# A minibinder against an Apple domain-containing protein

The surface this binder covers is a patch of loops, a short strand and the end of a helix on an Apple domain-containing protein from Botryosphaeriales. The binder is helical and 82 residues long.

Target sequence: MRASTITSLFAAASATLASPITPRAGGPSYKPITPPCTIAYPLGASPTNATAAYAPSASLTAAHKIYSWDRPLSDESYLNSTTLWSNCIEQCNGLDRCVSAFLAYNVPGESHYGGPAGNPSIGCRMYDVVVGEADFVRVANGTYERAVAGVIGGEGCVN

Starting binder: MKLSKKELKKAKKEAYKALDEFIKENPDLKSQARQELQYFLYYFKSDKESAEDFLEEEPFFQSEDGKELKEKFEKIVEKFYN

Modelled complex:
């Protein structure tokens, strides 16, 4: 049995109430982060204590974003911040060349091929470079809330 | 039927080269194409049929905008899973 891309299914579900698309199983799998690899938090907050709004800079996005997803905000009804972060950073850990990720709330949804941008979402963005605080812009509350950035690394880490 | 680690490394190198060529000609599709490469590598490392099904089912590759990249990835599948 073969499955379609989940990203495509989310966009179609948002566009029509009467035509759900069968979820595509898979996409790149999650890979747990295990010693000697660790996660550094360059914005100073982990998923359990994040309160500030940060957006990725345009240059980080244009040059280094290699993967992303958007989830409906309603997914917080059954997924806590730790689980959502784990899904984001562990998917990065399973991708080729992904070394850092970003998660925030009330993020403008990304457009998919040919479609308009989706509704505000829980957004995960993944990068092929080490990111620091300078790669993000402090923004007013209302978008990109409770932002977390994580960098997979550490002495002896091979990803 | 899986590829060896050495074969997979060579195939990834060719896939990134194909991606870079596509982005040079289609800079407005850079973000989309990068995401498609990650899906391709995921299915490609699994087996030939998974890669072929992905290339035939993915909406981007059903569009005119994705056609050239689809063809490059199909050649990689054919080359390494012959």

All structures and binding outcomes here are computed, not measured. Each variant changes the binder and is compared with the incumbent, the leading design at that point.

## Variant 1

Problem: Binder Asp53, in helix 3, has no lasting contact with the target. What does D53E do?

Solution: Computed binding is essentially unchanged, and the starting design remains the incumbent. The pose shifts, but the longer Glu53 only grazes target Arg2, probably too little to matter.

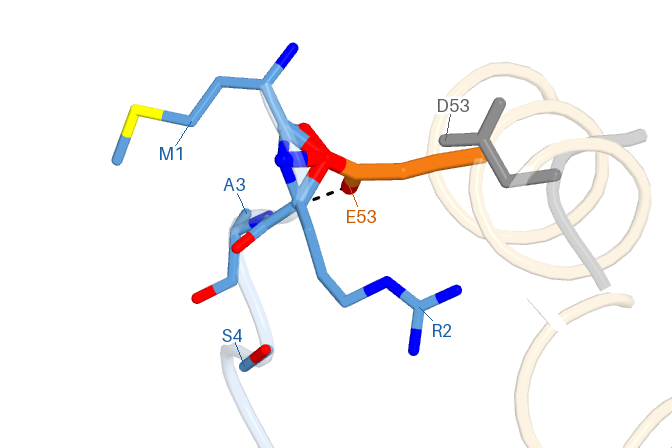
D53E near target Met1 to Ser4, with the old side chain gray, the new one orange and target residues blue. Dashes in these pictures mark polar contacts in a single prediction; a bond that most other predictions lack is treated as absent in the text.

## Variant 2

Problem: Binder Leu41, in helix 2, rests against target Asp96, while Phe54, in helix 3, brushes target Arg24. How does L41Y/F54W fare?

Solution: It underperforms in silico and is dropped. Neither larger ring keeps a stable contact, although binder Gln32 gains a hydrogen bond to the target Tyr113 backbone. Lost packing at Asp96 may contribute.

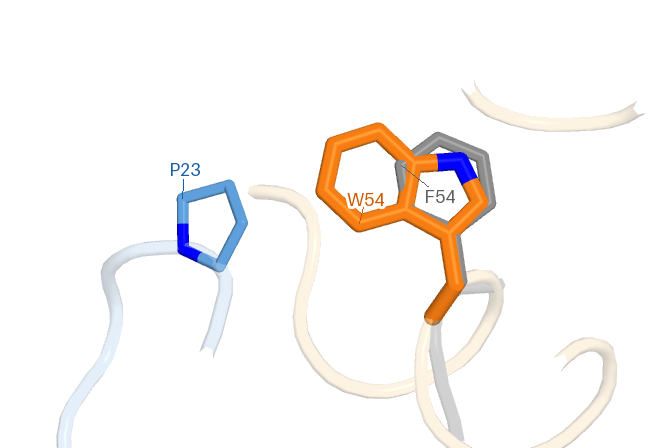
F54W near target Pro23, with the old binder laid onto the new pose.

## Variant 3

Problem: Binder Asp53 is unengaged, whereas Asp65, in helix 4, touches and hydrogen-bonds to target Tyr113. What follows from D53V/D65E?

Solution: Predicted affinity holds level, so the incumbent stays. In a shifted pose, Val53 finds no partner and Glu65 only skims Tyr113. The original hydrogen bond appears dispensable.

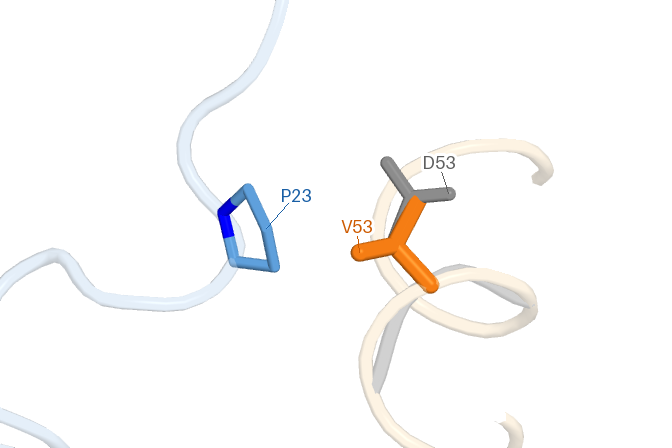
D53V near target Pro23, with the old binder superimposed on the new pose.

## Variant 4

Problem: In helix 2, binder Arg34 hydrogen-bonds to the backbone of target Ala62, Ala63 and Lys65. Binder Gln38 lies against target Tyr67 and Leu95 and bonds to the Asp96 backbone. What happens with R34Q/Q38E?

Solution: Computed binding goes down sharply, and the variant is discarded. The model cannot place it with confidence. Glutamine lacks arginine's reach and charge for engaging backbone carbonyls, and Glu38 may repel Asp96; either could be responsible.

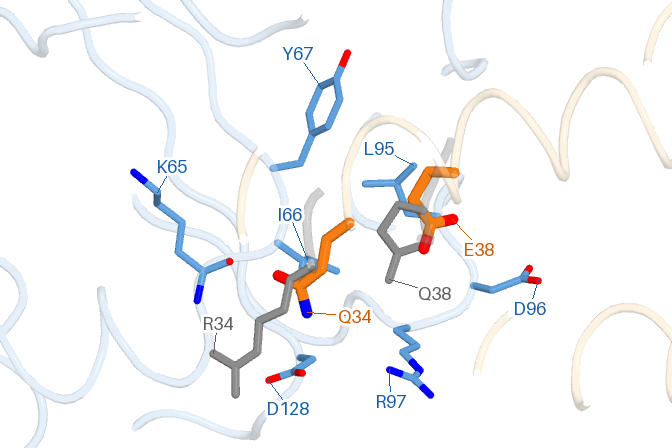
R34Q/Q38E by target Lys65 to Tyr67 and Leu95 to Arg97.

## Variant 5

Problem: Binder Tyr16, in helix 1, hydrogen-bonds to target Asp96 and leans on both Asp96 and Arg97. Binder Gln32, in helix 2, meets target Tyr113. What is the effect of Y16K/Q32A?

Solution: The variant is far less likely to bind, by the model, and is set aside. No reliable pose emerges. Lysine could pair with Asp96 but offers no ring, while alanine shortens the reach toward Tyr113. Their effects cannot be separated here.

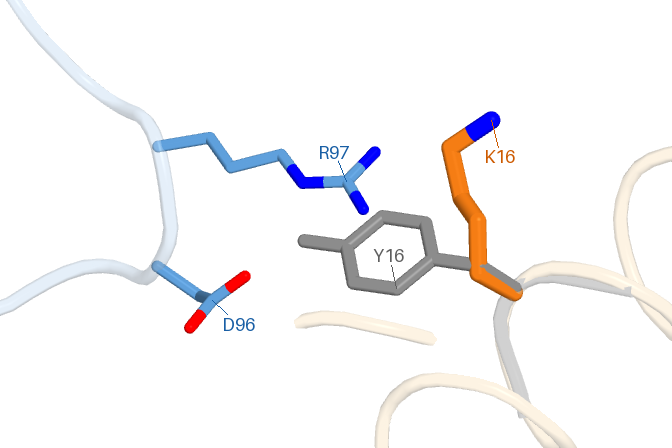
Y16K beside target Asp96 and Arg97, with the variant laid onto the earlier pose.

## Variant 6

Problem: What does Y16N do alone, replacing the binder tyrosine that contacts target Asp96 and Arg97?

Solution: Predicted affinity falls steeply, so Tyr16 stays. This single change leaves the placement uncertain. Asparagine can form hydrogen bonds, but it probably lacks the length and flat surface to serve both target residues.

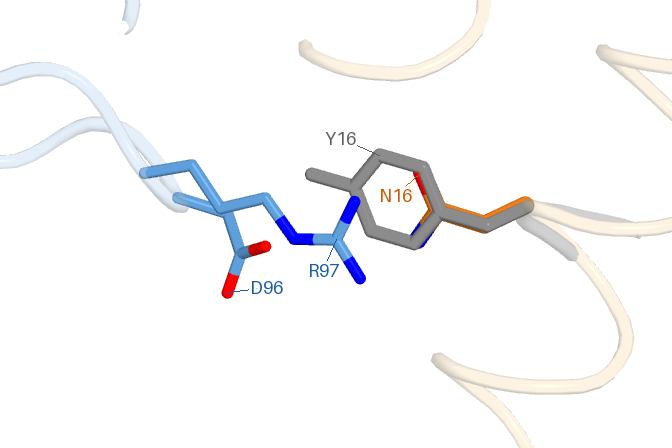
Y16N beside target Asp96 and Arg97, with the variant overlaid on the earlier pose.

## Variant 7

Problem: Neither binder Glu36, in helix 2, nor Glu58, in a loop, holds a contact with the target. How does E36D/E58R compare?

Solution: It outperforms in silico and becomes the incumbent. Neither new side chain engages the target, though binder Gln32 gains a hydrogen bond to the target Tyr113 backbone. That bond also appeared in variant 2, so the contacts do not readily explain the gain.

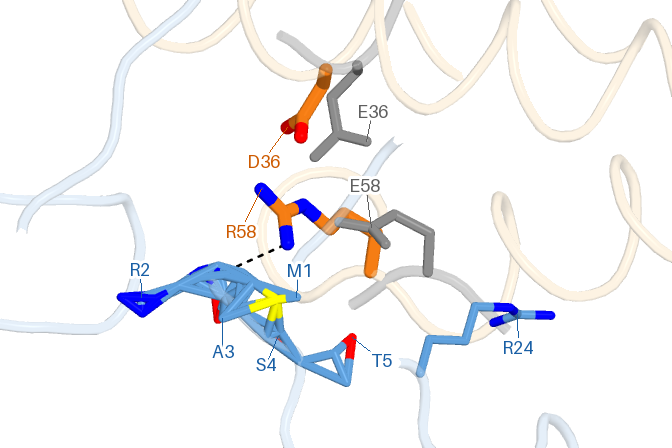
E36D/E58R with target Met1 to Thr5 and Arg24.

## Variant 8

Problem: Binder Tyr39, in helix 2, lies against target Gly27, Pro28 and Tyr67 and hydrogen-bonds to Tyr67. What comes of Y39E?

Solution: Computed binding goes up, and Glu39 is carried forward. It gives up Gly27 but keeps the other contacts, including the hydrogen bond. As the pose shifts, binder Gln38 reaches target Ile66 and binder Tyr42 bonds to target Ser29, while Gln32 loses its backbone bond. A slimmer hydrogen-bond acceptor may let the helix settle better.

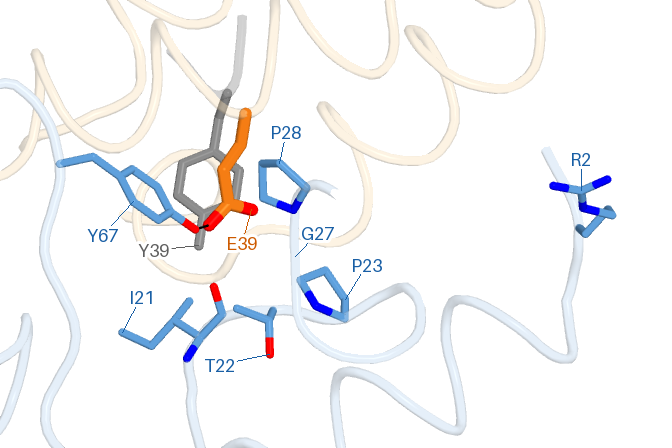
Y39E among target residues including Gly27, Pro28 and Tyr67.

## Variant 9

Problem: Binder Tyr16 still holds target Asp96 and Arg97, and Ser31, in helix 2, lightly touches target Lys65. What does Y16Q/S31W do?

Solution: Predicted affinity falls a long way, and the incumbent stands. The model finds no convincing arrangement. Given variant 6, losing Tyr16 could be enough, though tryptophan may also crowd the interface.

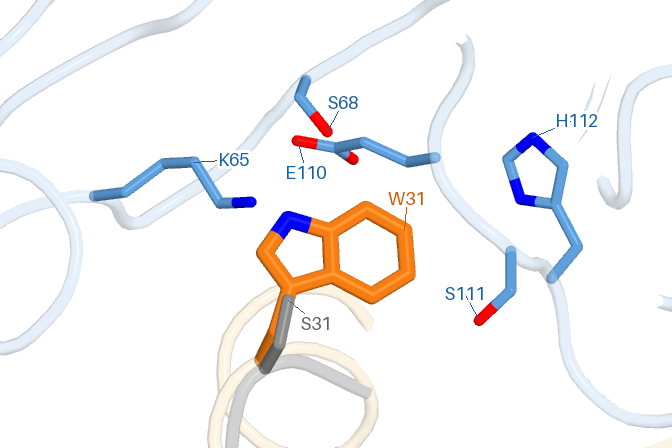
S31W near target Lys65, Ser68 and Glu110 to His112, with the variant laid onto the earlier pose.

## Variant 10

Problem: Binder Gln38 now touches target Ile66, Tyr67 and Leu95 and bonds to the backbone of Asp96, whose side chain meets binder Tyr16. How does Y16D/Q38L fare?

Solution: It underperforms badly in silico and is rejected, with no dependable pose. Asp16 would put like charges together at Asp96, and leucine's side chain cannot hydrogen-bond. Losing Tyr16 obscures whatever Leu38 does.

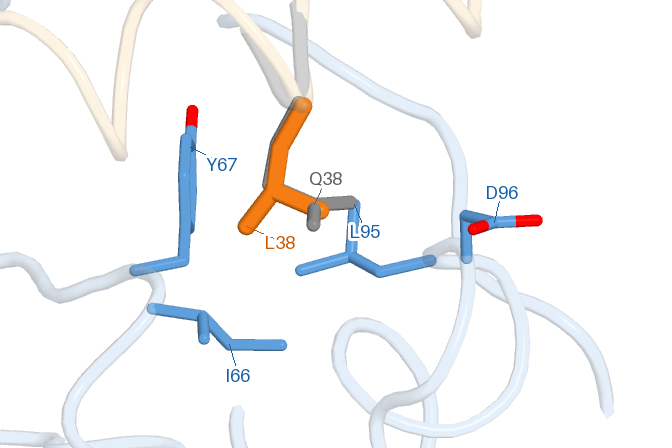
Q38L by target Ile66, Tyr67, Leu95 and Asp96, with the variant overlaid on the earlier pose.

## Variant 11

Problem: Binder Asp65 touches and hydrogen-bonds to target Tyr113. What happens when D65N removes its charge?

Solution: Computed binding stays about the same, and the incumbent remains. The pose moves and Asn65 loses the contact. As in variant 3, this link seems to contribute little.

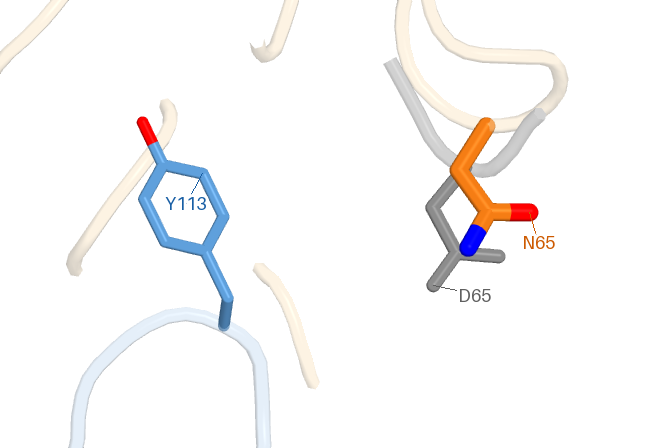
D65N near target Tyr113.

## Variant 12

Problem: Binder Glu49, in helix 3, has no regular target partner, while Ser63, in a loop, contacts and hydrogen-bonds to target Tyr113. What follows from E49R/S63Q?

Solution: The variant is about as likely to bind, by the model, and is not adopted. The pose shifts, Arg49 stays unengaged, Gln63 only brushes Tyr113, and binder Tyr43 leaves target Arg24. These contacts look peripheral.

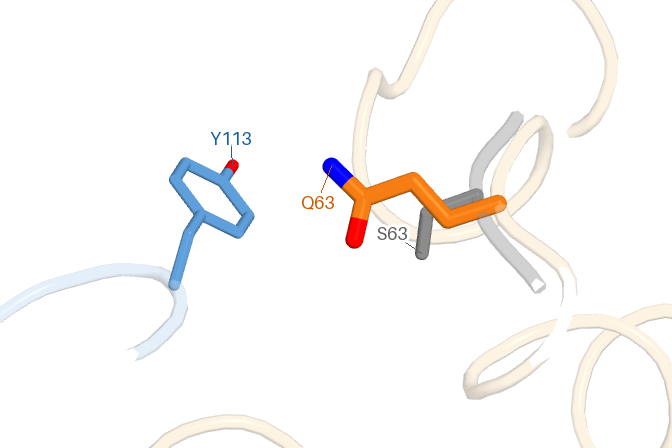
S63Q near target Tyr113.

## Variant 13

Problem: Binder Gln32 now just grazes target Tyr113, while Gln38 spans target Ile66, Tyr67, Leu95 and Asp96. What is the effect of Q32D/Q38S?

Solution: Predicted affinity rises, and both changes enter the incumbent. Asp32 nestles against target His112 and Tyr113, hydrogen-bonding to the histidine and to the tyrosine's backbone. Ser38 trades glutamine's contacts for a bond to the Ile66 backbone.

In the shifted pose, binder Ser31 bonds to target Lys65, Asp36 to target Tyr113, and Lys45 to the target Gly94 backbone, while Arg34 loses its bond to the Lys65 backbone. Shorter side chains may allow a closer fit, but neither change can be credited alone.

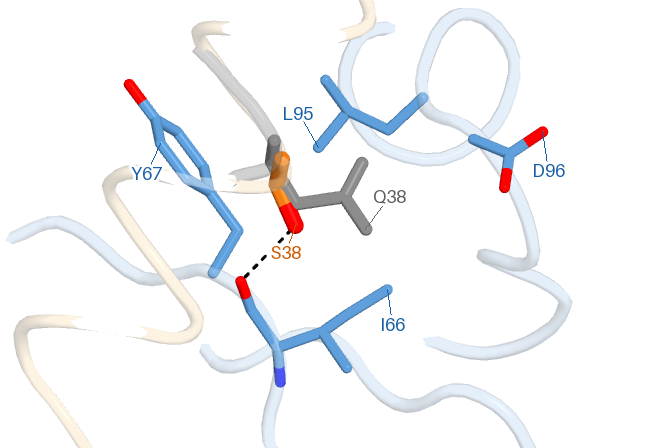
Q38S by target Ile66, Tyr67, Leu95 and Asp96.

## Variant 14

Problem: Binder Tyr42, in helix 2, covers target Pro28 and Ser29, bonding to the serine's side chain and backbone. Binder Phe60, in a loop, rests on target Tyr113. How does Y42M/F60E compare?

Solution: Computed binding goes down, so neither change is kept. Met42 touches target Pro28 and Leu95 but loses the Ser29 bonds, and Glu60 still meets Tyr113. The pose shifts: binder Arg34 regains the Lys65 backbone and Asp65 touches Tyr113, but Glu39 leaves Pro28 and Lys45 releases Gly94. The missing hydroxyl at position 42 is a plausible cause, though Phe60's ring is gone too.

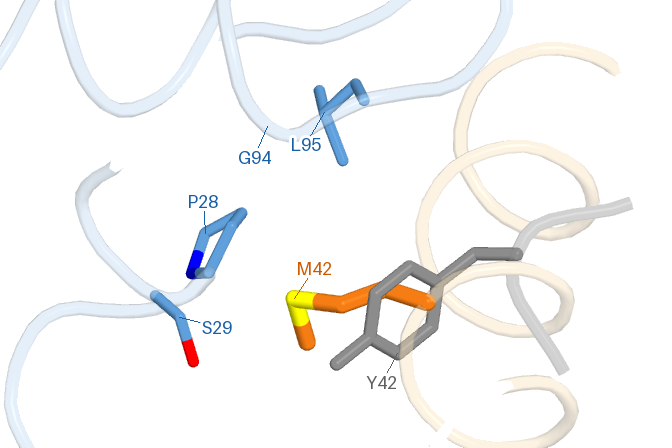
Y42M among target Pro28, Ser29, Gly94 and Leu95.

## Variant 15

Problem: Binder Tyr16 bonds to target Asp96 and leans on Arg97, while Tyr42 holds target Pro28 and Ser29. What does Y16Q/Y42M do?

Solution: It underperforms by a wide margin in silico and is discarded. Gln16 loses Asp96 and scarcely reaches Arg97. Met42 again swaps Ser29 for Leu95, and the same Glu39 and Lys45 contacts vanish, although binder Ser38 now touches Leu95. The deeper drop than in variant 14 points toward the loss of Tyr16.

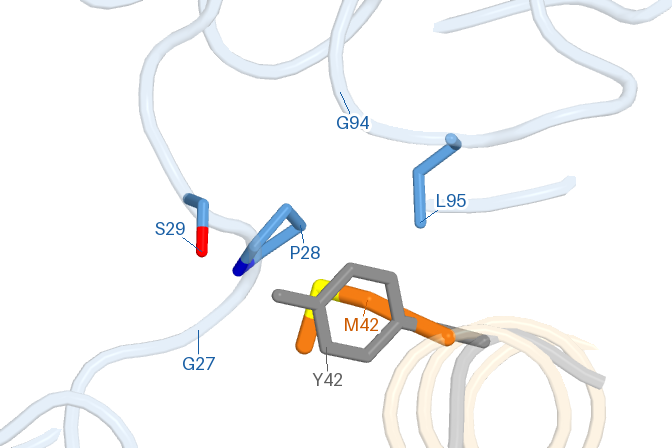
Y42M with target Gly27 to Ser29, Gly94 and Leu95.

## Variant 16

Problem: Binder Gln35, in helix 2, lies against target Tyr67 and hydrogen-bonds to the side chain and backbone of Ser68. Binder Ser38 bonds to the target Ile66 backbone. What comes of Q35W/S38I?

Solution: The variant is much less likely to bind, by the model, and the incumbent stays. Its position on the target is unresolved. Two bulky, largely nonpolar side chains probably break these bonds and crowd the strand, though either might suffice.

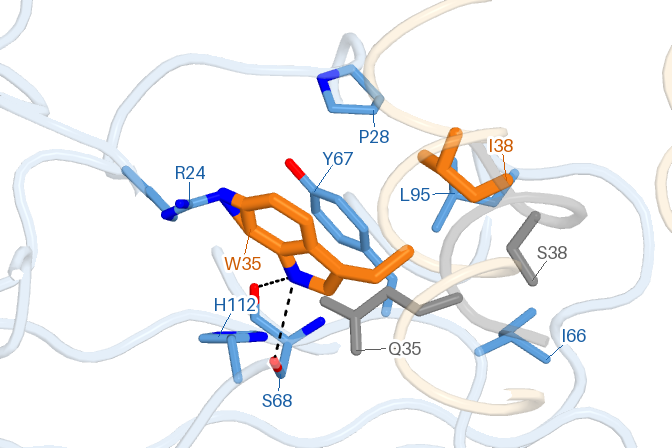
Q35W/S38I among target residues including Ile66 to Ser68, Leu95 and His112.

## Variant 17

Problem: Binder Ser38 bonds to the target Ile66 backbone, and Tyr43, in helix 2, to the target Gly27 backbone. How does S38T/Y43F fare?

Solution: Predicted affinity is roughly unchanged, and the incumbent is retained. Thr38 keeps the bond and adds contact with target Tyr67 and Leu95, while binder Tyr42 also reaches Leu95. Phe43, lacking a hydroxyl, simply rests against Gly27. Added packing may offset the lost bond, or both may matter little.

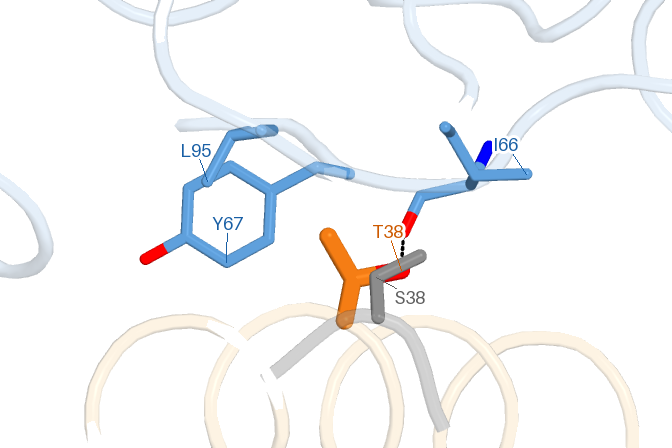
S38T by target Ile66, Tyr67 and Leu95.

## The final design

The best design is variant 13, carrying Q32D/E36D/Q38S/Y39E/E58R. Its computed binding is far above that of the starting design, and its interface is predicted with confidence.

Final binder: MKLSKKELKKAKKEAYKALDEFIKENPDLKSDARQDLSEFLYYFKSDKESAEDFLEERPFFQSEDGKELKEKFEKIVEKFYN

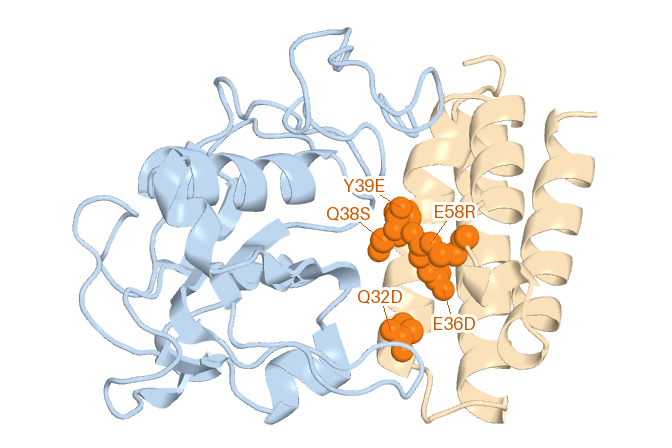
The whole final complex, with the target pale blue, the binder pale orange and side chains that differ from the start as orange spheres.

## What this target wants

The predictions most clearly favor tyrosine at binder position 16, facing target Asp96 and Arg97, with binder Lys12 forming a salt bridge to Asp96. Every variant replacing Tyr16 fares far worse in silico, including one with no other change.

Along helix 2, they favor polar side chains: Asp32 at target His112 and Tyr113, Arg34 at the Ala62 and Ala63 backbone, Gln35 at Ser68, a small hydroxyl residue at 38 for the Ile66 backbone, Glu39 at Tyr67, and Tyr42 at Ser29. Of these, only Glu39 is tested alone. Binder positions 49, 53, 63 and 65 appear tolerant of the changes tried.

The modelled results argue against removing the tyrosines at 16 and 42, pairing bulky residues at 35 and 38, enlarging 41 and 54 together, or combining a shortened Arg34 with an acid at 38.